Biochemist: The target is a HigB family toxin from a type II toxin-antitoxin system of the Patescibacteria group, and the binder is a nanobody.

Target sequence: MPKIYLNPKFHGTCKQFVRRNSARKRHVYKTLLCFRNNPSYPSLHIEKLSHSDIWTIRLDKGNRLFFFWNKTKDTAIFFFVGHHDAYKTIGKK

Starting nanobody: QLQLVESGGGLVQAGGSMRLSCAASRNVSNWVVGWHRQAPGKQRELVAKIFLILTDYADSVKGRFTISRDNTKNTVYLQMNSLKVEDTAVYYCAADERPFTFSYWGQGTQVTVSS

The two are predicted to dock like this:
């Protein structure tokens, strides 16, 4: 089972994404738990984004969880949740 | 193995507050940790659970109880405010590395709310 680390940016985006929406909160909770249990579940639709070390997990039609693996690939570092197009501006520093 | 030790229970007047602590014998930062309670003659019920930063509550305690964690101390807390006589129960800390189950349980701590 992979370890999950939610970085500080994820905390803010997750709070905004769920915004007292109990259905979204439940989906994020369940999706992270399913990933923790078995990242190979097909329903997660895990994809690696082209030309990056960024991976996505499907929440619904428009929304994704975004993470990268640490060096030893035993920890998934989640840094954003939101619309699938948002990655085009994520990580610019 | 994981050991869980609850503390902070006792007697409190209705309307009062109390904080329960659950000390874990190892790092549980990626574990599901929950508080359950069992009142006399009733079935044990889930009160609150936490996974990472995500929390969930039974309807009967929403707005009054807050689950939180301090990973530097391997400890999970249940802050109970606006306590009612109906909240009287033995409160158990429970945890599992796997989702959707609770395999490890503490011994329980009694909470008594007097009118």
């Amino acid at each position: 089972m992979p370890k999950i680390y939610l970085n500080p940016k994820f905390h803010g985006t997750c709070k905004q994404f769920v915004r007292r929406n109990s259905a979204r909160k439940r989906h994020v909770y369940k999706t992270l738990l399913c990933f923790r249990n078995n990242p190979s579940y097909p329903s997660l639709h895990i994809e690696k984004l082209s030309h990056s070390d960024i991976w996505t997990i499907r929440l619904d039609k428009g929304n994704r969880l975004f993470f990268f693996w640490n060096k030893t690939k035993d920890t998934a570092i989640f840094f954003f949740v939101g619309h699938h197009d948002a990655y085009k501006t994520i990580g610019k520093k | 193995q994981l050991q869980l030790v609850e503390s902070g229970g006792g007697l409190v007047q209705a309307g009062g507050s109390m904080r329960l602590s659950c000390a874990a014998s190892r790092n549980v930062s990626n574990w599901v940790v929950g508080w359950h309670r069992q009142a006399p003659g009733k079935q044990r019920e889930l009160v609150a659970k936490i996974f990472l930063i995500l929390t969930d509550y039974a309807d009967s305690v929403k707005g009054r109880f807050t689950i939180s964690r301090d990973n530097t101390k391997n400890t999970v807390y249940l802050q109970m405010n606006s306590l009612k006589v109906e909240d009287t129960a033995v409160y158990y800390c429970a945890a599992d590395e796997r989702p959707f189950t609770f395999s490890y349980w503490g011994q329980g701590t009694q909470v008594t709310v007097s009118s």

Where is the site?

Structural biologist: It is mostly helical, taking in target Phe10, His11, Cys14 and one face of the stretch from Lys25 to Asn37, plus the N-terminus and a strand carrying Ile4 and Leu6. Numbering runs sequentially along each chain, without an antibody scheme. All the structures and binding outcomes are computed predictions rather than measurements.

Biochemist: The starting nanobody is our baseline until a mutation improves on it. What does Val28→Ile do in its CDR1?

Structural biologist: Binder Val28 has no stable contact with the target, and the mutation is predicted to be harmless. Isoleucine finds no partner either, which probably explains the tolerance. Binder Thr55 gains a hydrogen bond to target Lys25, but the baseline stays.

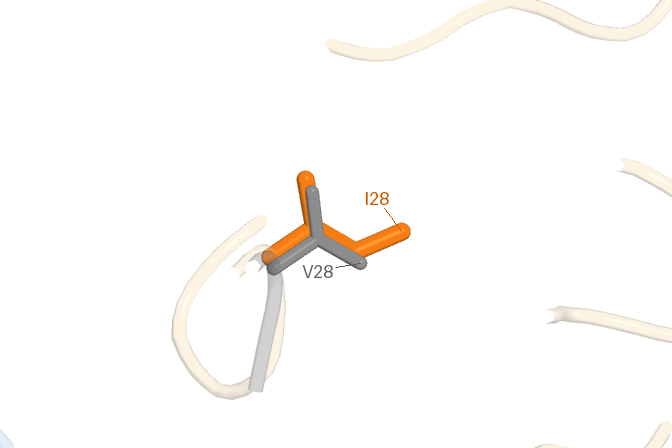
Binder Val28→Ile, with the old side chain gray and the new one orange; target residues, otherwise blue, are too distant to be drawn. The close-ups each come from a single predicted structure, whose polar contacts are dashed; a bond that most other predictions lack is treated as absent in the text.

Biochemist: What about Lys49→Tyr in CDR2?

Structural biologist: Lys49 lies against target Tyr29. With tyrosine, predicted affinity is lower. The complex cannot be modelled reliably, so a poor fit for the rigid ring is only a guess.

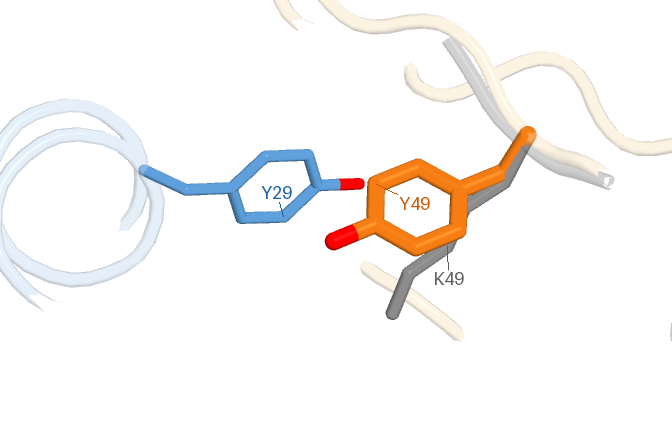
Binder Lys49→Tyr, laid onto the baseline pose beside target Tyr29.

Biochemist: And Ile53→Gly in the same loop?

Structural biologist: Ile53 touches target Leu6 and His11, and glycine is predicted to diminish binding. No dependable pose emerges. Removing the side chain plausibly costs nonpolar contact and loosens the loop.

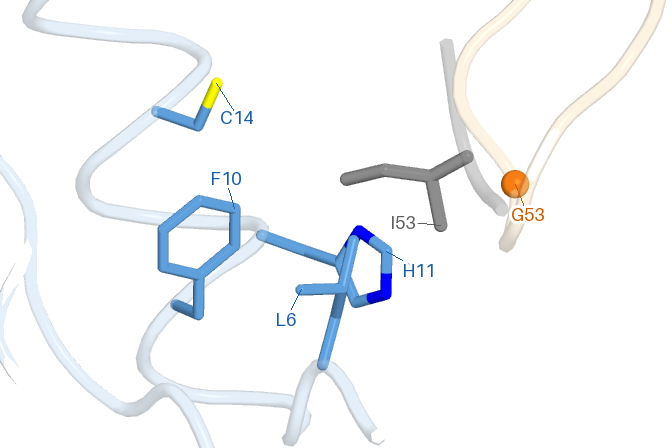
Binder Ile53→Gly with target Leu6, Phe10, His11 and Cys14.

Biochemist: Next door, how does Leu54→Val fare?

Structural biologist: Leu54 rests on target Val28 and Tyr29. The mutation is predicted to be harmful, and the binder's placement becomes uncertain. Valine is still hydrophobic, but may be too short to reach that helix.

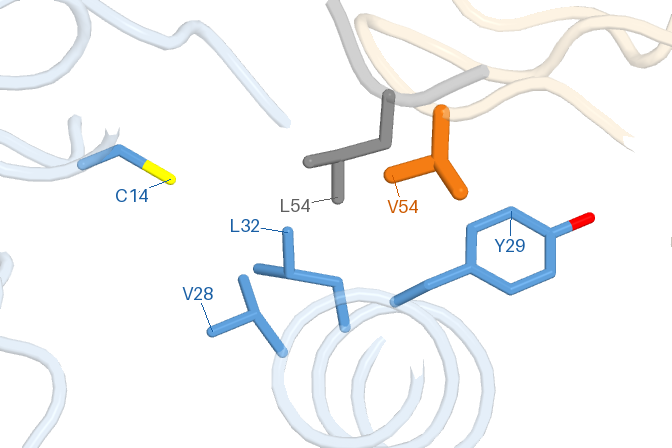
Binder Leu54→Val with target Cys14, Val28, Tyr29 and Leu32.

Biochemist: What if Ile53→Phe changes the residue against target Leu6 and His11?

Structural biologist: Predicted affinity is about the same, so isoleucine stays. The ring keeps both partners and adds target Phe10 and Cys14, while binder Asp56 gains a salt bridge to target Arg26. The contacts do not explain why these additions bring no benefit; perhaps isoleucine already supplies enough hydrophobic bulk.

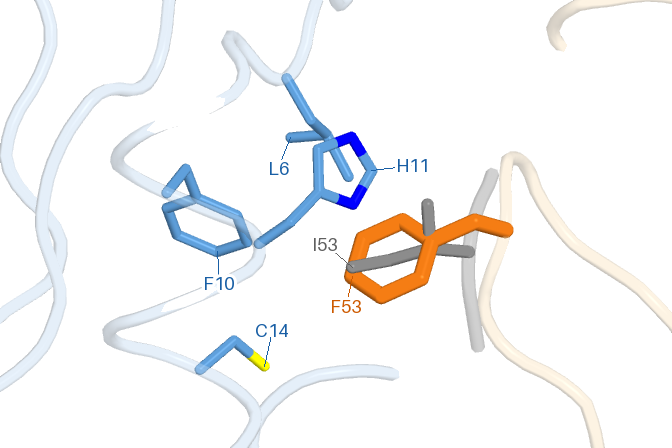
Binder Ile53→Phe with target Leu6, Phe10, His11 and Cys14.

Biochemist: In CDR3, what does Glu97→Arg do?

Structural biologist: Glu97 touches target Met1 and forms a salt bridge with target Arg36. Reversing the charge is predicted to diminish binding. There is no trustworthy pose to inspect, but a long, positive side chain could repel or crowd that arginine.

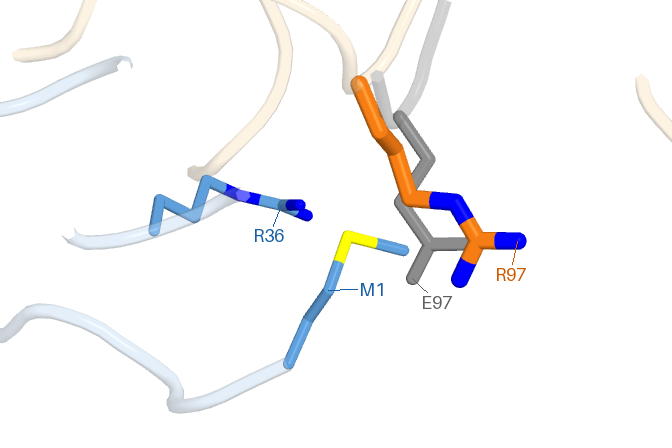
Binder Glu97→Arg with target Met1 and Arg36.

Biochemist: And Phe51→Val, back in CDR2?

Structural biologist: Phe51 sits against target Tyr29, Leu32 and Leu33. Predicted affinity is lower with valine, and the binding geometry is unresolved. A small branched side chain probably cannot span the helical surface that the ring covers.

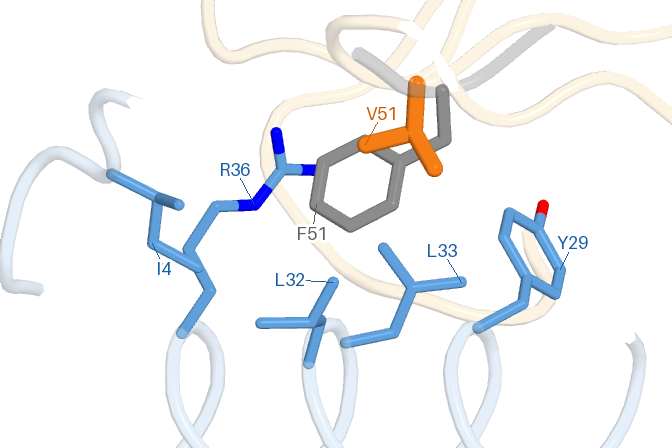
Binder Phe51→Val with target Ile4, Tyr29, Leu32, Leu33 and Arg36.

Biochemist: How about Leu54→Asn, where leucine meets target Val28 and Tyr29?

Structural biologist: That is predicted to be harmful, and it yields no reliable model of the complex. Asparagine is close to leucine in size, but burying its amide without hydrogen-bond partners is costly, so it likely suits this nonpolar patch poorly.

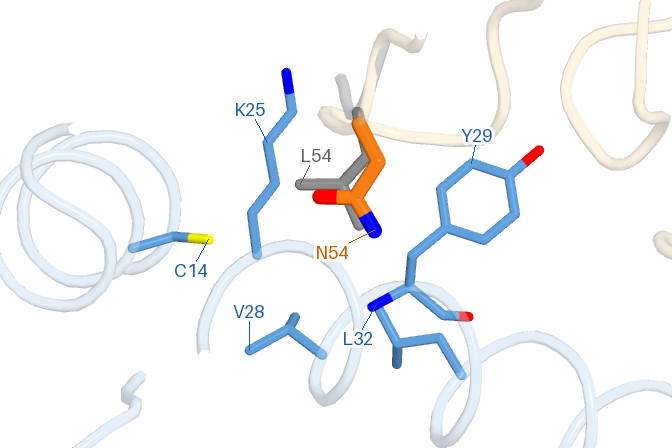
Binder Leu54→Asn, laid onto the baseline pose with target Cys14, Lys25, Val28, Tyr29 and Leu32.

Biochemist: And Leu54→Phe, starting from those same two contacts?

Structural biologist: Predicted affinity is far higher, and this becomes the baseline. The ring retains target Val28 and Tyr29 and also reaches Cys14, Lys25 and Leu32. It seems to fill a hydrophobic space between helices that leucine only partly occupies. That apparently outweighs two lost contacts, binder Lys49 with target Tyr29 and binder Ile53 with target His11.

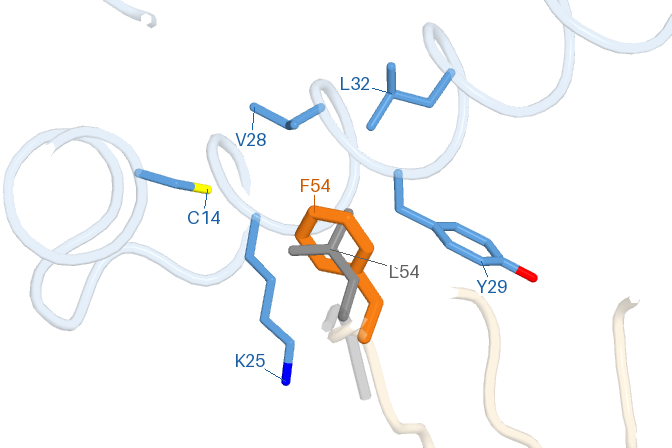
Binder Leu54→Phe with target Cys14, Lys25, Val28, Tyr29 and Leu32.

Biochemist: With Phe54 in place, Glu97→Ala replaces the glutamate that touches target Met1 and pairs with Arg36. What follows?

Structural biologist: It is predicted to boost binding and is carried forward. Both old interactions go, but Ala97 hydrogen-bonds to target Arg36 through its backbone. Binder Ile53 gains contact with target Cys14, while binder Asn30 stops leaning on target Arg36. A small residue may let the main chain approach, and an exposed salt bridge often contributes little because water competes for both charges.

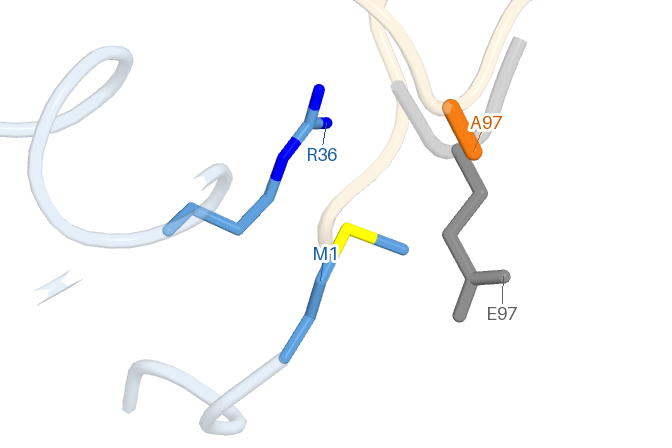
Binder Glu97→Ala with target Met1 and Arg36.

Biochemist: What does the neighbouring Arg98→Leu do?

Structural biologist: Arg98 only grazes target Arg36 and Asn37. Leucine is predicted to be harmful. It brushes the same pair, and binder Ile53 loses target Cys14, but the local contacts offer no clear explanation.

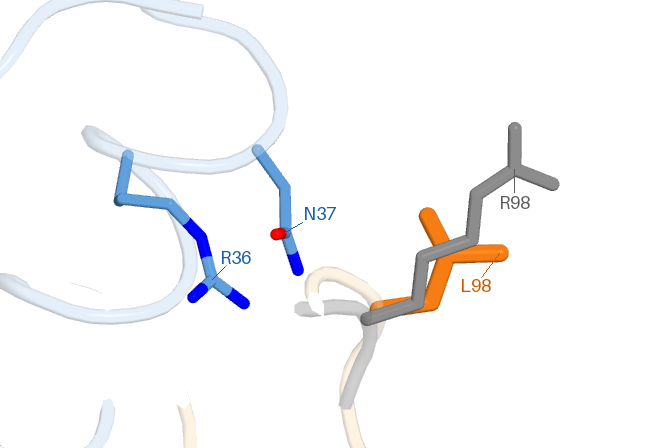
Binder Arg98→Leu with target Arg36 and Asn37.

Biochemist: What happens with Phe54→Leu, now that the binder has Ala97?

Structural biologist: Phe54 contacts target Cys14, Lys25, Val28, Tyr29 and Leu32. Going back is predicted to diminish binding greatly. Leucine reaches only Val28 and Tyr29 of that set, supporting the idea that filling this space matters with either residue at binder position 97.

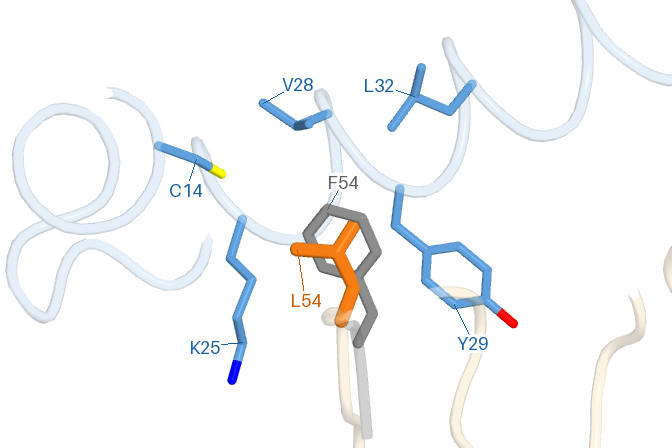
Binder Phe54→Leu with target Cys14, Lys25, Val28, Tyr29 and Leu32.

Biochemist: And Pro99→Gly in CDR3?

Structural biologist: Pro99 lies against target Leu33 and Asn37. The mutation is predicted to be helpful and joins the baseline. Glycine merely skims Leu33, but binder Arg98 now settles against target Asn37 and hydrogen-bonds to it through the backbone. Binder Asn30 regains its packing with target Arg36, though binder Phe54 loses target Lys25. Releasing proline's constraint probably lets the loop seat its other residues better.

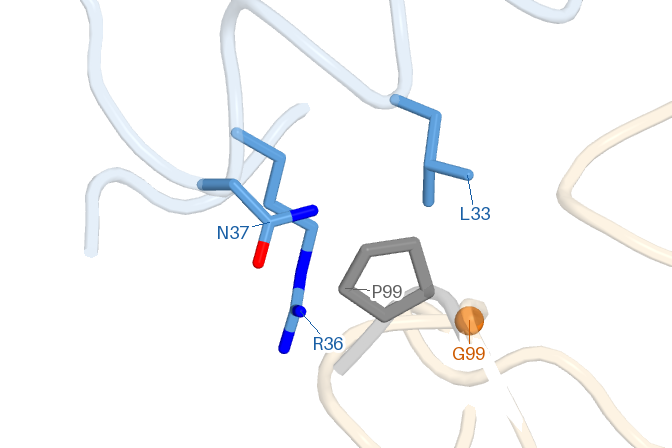
Binder Pro99→Gly with target Leu33, Arg36 and Asn37.

Biochemist: On that baseline, Phe51→Leu replaces the ring against target Tyr29, Leu32 and Leu33. How does it fare?

Structural biologist: Predicted affinity is far lower. Leucine keeps target Tyr29 and Leu33, but both it and binder Leu52 lose target Leu32. Together with the valine round, this suggests that hydrophobicity alone is insufficient and the ring's reach matters.

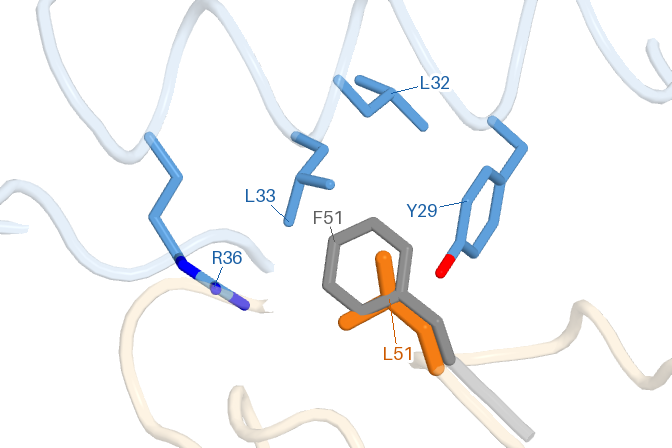
Binder Phe51→Leu with target Tyr29, Leu32, Leu33 and Arg36.

Biochemist: What about Arg98→Glu, given that arginine now has both packing and a backbone hydrogen bond with target Asn37?

Structural biologist: Glutamate is predicted to diminish binding. The hydrogen bond survives, but the packing goes, as does that of binder Phe100 with target Asn37 and binder Asn30 with target Arg36. The arginine side chain may help organize this edge of the interface.

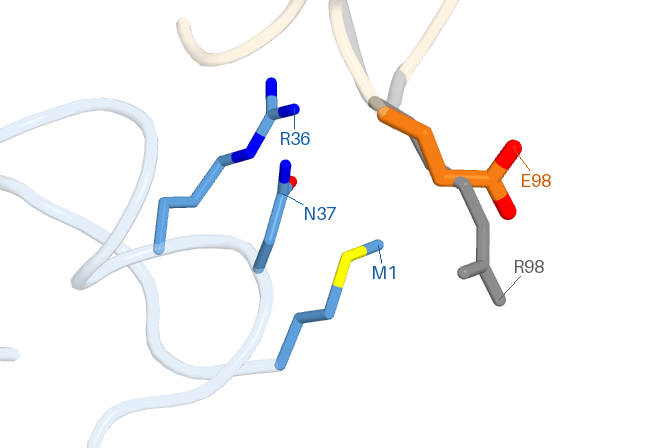
Binder Arg98→Glu with target Met1, Arg36 and Asn37.

Biochemist: And Arg98→Asn, a neutral replacement at that contact with target Asn37?

Structural biologist: Predicted affinity is lower than the baseline's. Asparagine keeps the backbone bond and loses the same packing as glutamate, so negative charge is unlikely to be the whole explanation.

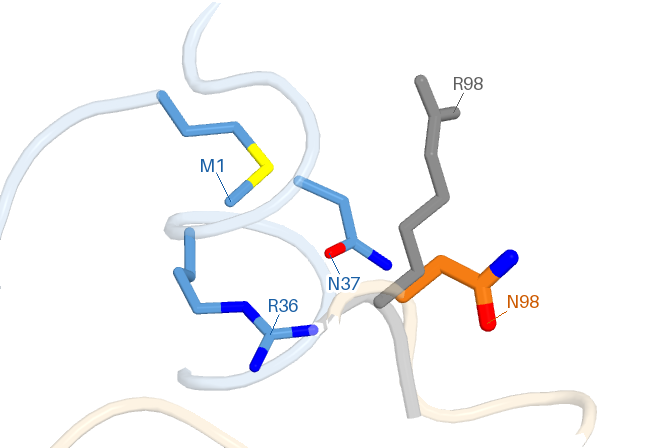
Binder Arg98→Asn with target Met1, Arg36 and Asn37.

Biochemist: How does Arg98→Asp do beside target Asn37?

Structural biologist: It is predicted to be harmful. Again the backbone bond persists while the same packing disappears. Binder Phe54 regains target Lys25, as it does with glutamate, but that apparently cannot compensate.

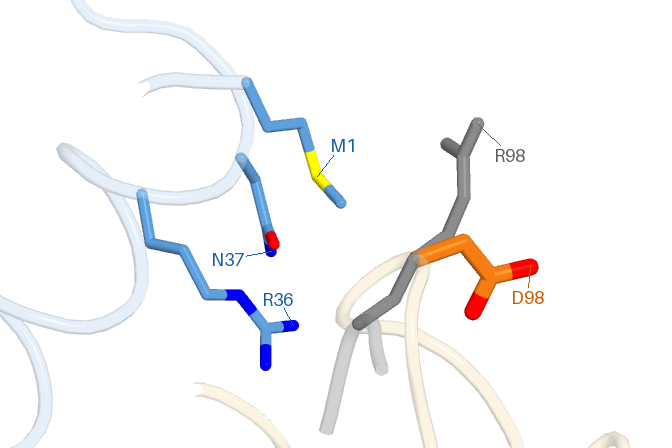
Binder Arg98→Asp with target Met1, Arg36 and Asn37.

Biochemist: Arg98→Gly removes the side chain against target Asn37 altogether. What happens?

Structural biologist: This round gives lower predicted affinity. Glycine makes only glancing contact with target Arg36 and Asn37. Target Arg36 trades its backbone partner, binder Ala97, for binder Asp96, and loses its packing with binder Asn30. Consecutive glycines may leave the loop too loose, on top of losing arginine's support.

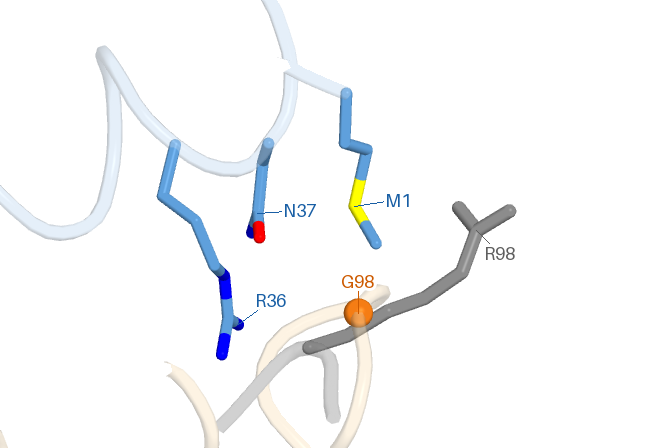
Binder Arg98→Gly with target Met1, Arg36 and Asn37.

Biochemist: And Lys49→Thr in CDR2?

Structural biologist: In this baseline, Lys49 is only just in touch with target Tyr29. Threonine is predicted to diminish binding. It has no lasting target contact, binder Phe100 shifts from target Asn37 to Tyr29, and binder Asn30 loses target Lys3. Since tyrosine also fares poorly, lysine may help position its surroundings.

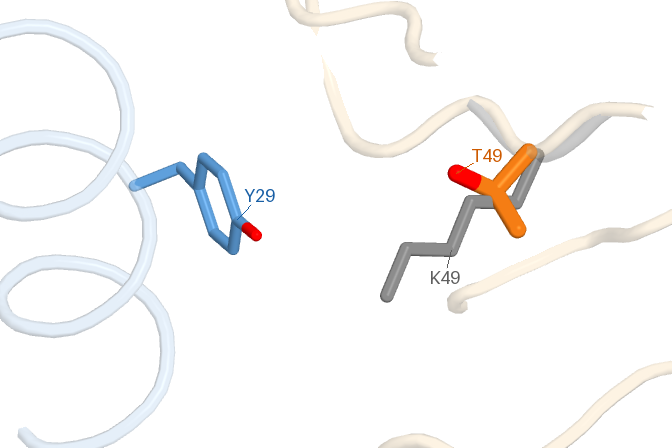
Binder Lys49→Thr with target Tyr29.

Biochemist: Which design ranks highest overall?

Structural biologist: The one carrying Leu54→Phe, Glu97→Ala and Pro99→Gly. Its predicted affinity is far higher than the starting nanobody's, and its interface is modelled with confidence.

Its sequence: QLQLVESGGGLVQAGGSMRLSCAASRNVSNWVVGWHRQAPGKQRELVAKIFLIFTDYADSVKGRFTISRDNTKNTVYLQMNSLKVEDTAVYYCAADARGFTFSYWGQGTQVTVSS

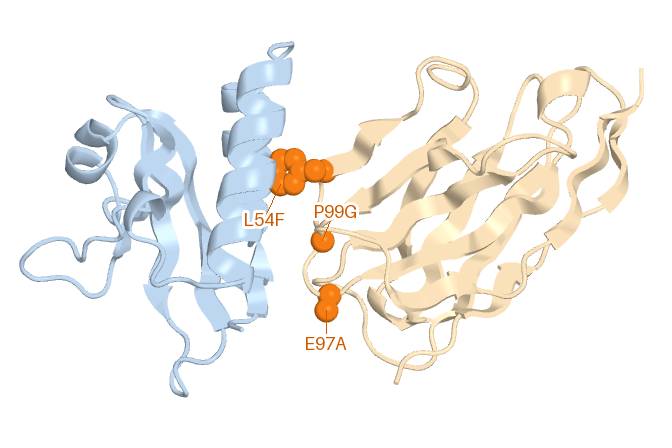
The whole final complex, with the target pale blue, the binder pale orange and side chains that differ from the start as orange spheres.

Biochemist: So what does this target want from a binder?

Structural biologist: The predictions favor a hydrophobic CDR2 built around two aromatic rings. Binder Phe51 covers target Tyr29, Leu32 and Leu33, while binder Phe54 spans target Cys14, Val28, Tyr29 and Leu32. Between them, binder Leu52 meets the target's strand, and position 53 takes a bulky nonpolar residue, either isoleucine or phenylalanine. Hydrogen bonds flank this core, from binder Asn30 to target Ile4 and Arg36 and from binder Thr55 to target Lys25, although binder positions 30, 52 and 55 are never varied.

In CDR3, they favor small residues at 97 and 99 around a retained Arg98, with the backbone bonding to target Arg36 and Asn37. The binder changes they argue against are smaller side chains at 51 or 54, a polar one at 54, glycine at 53, arginine at 97, and replacing Lys49 or Arg98 merely because their contacts look light.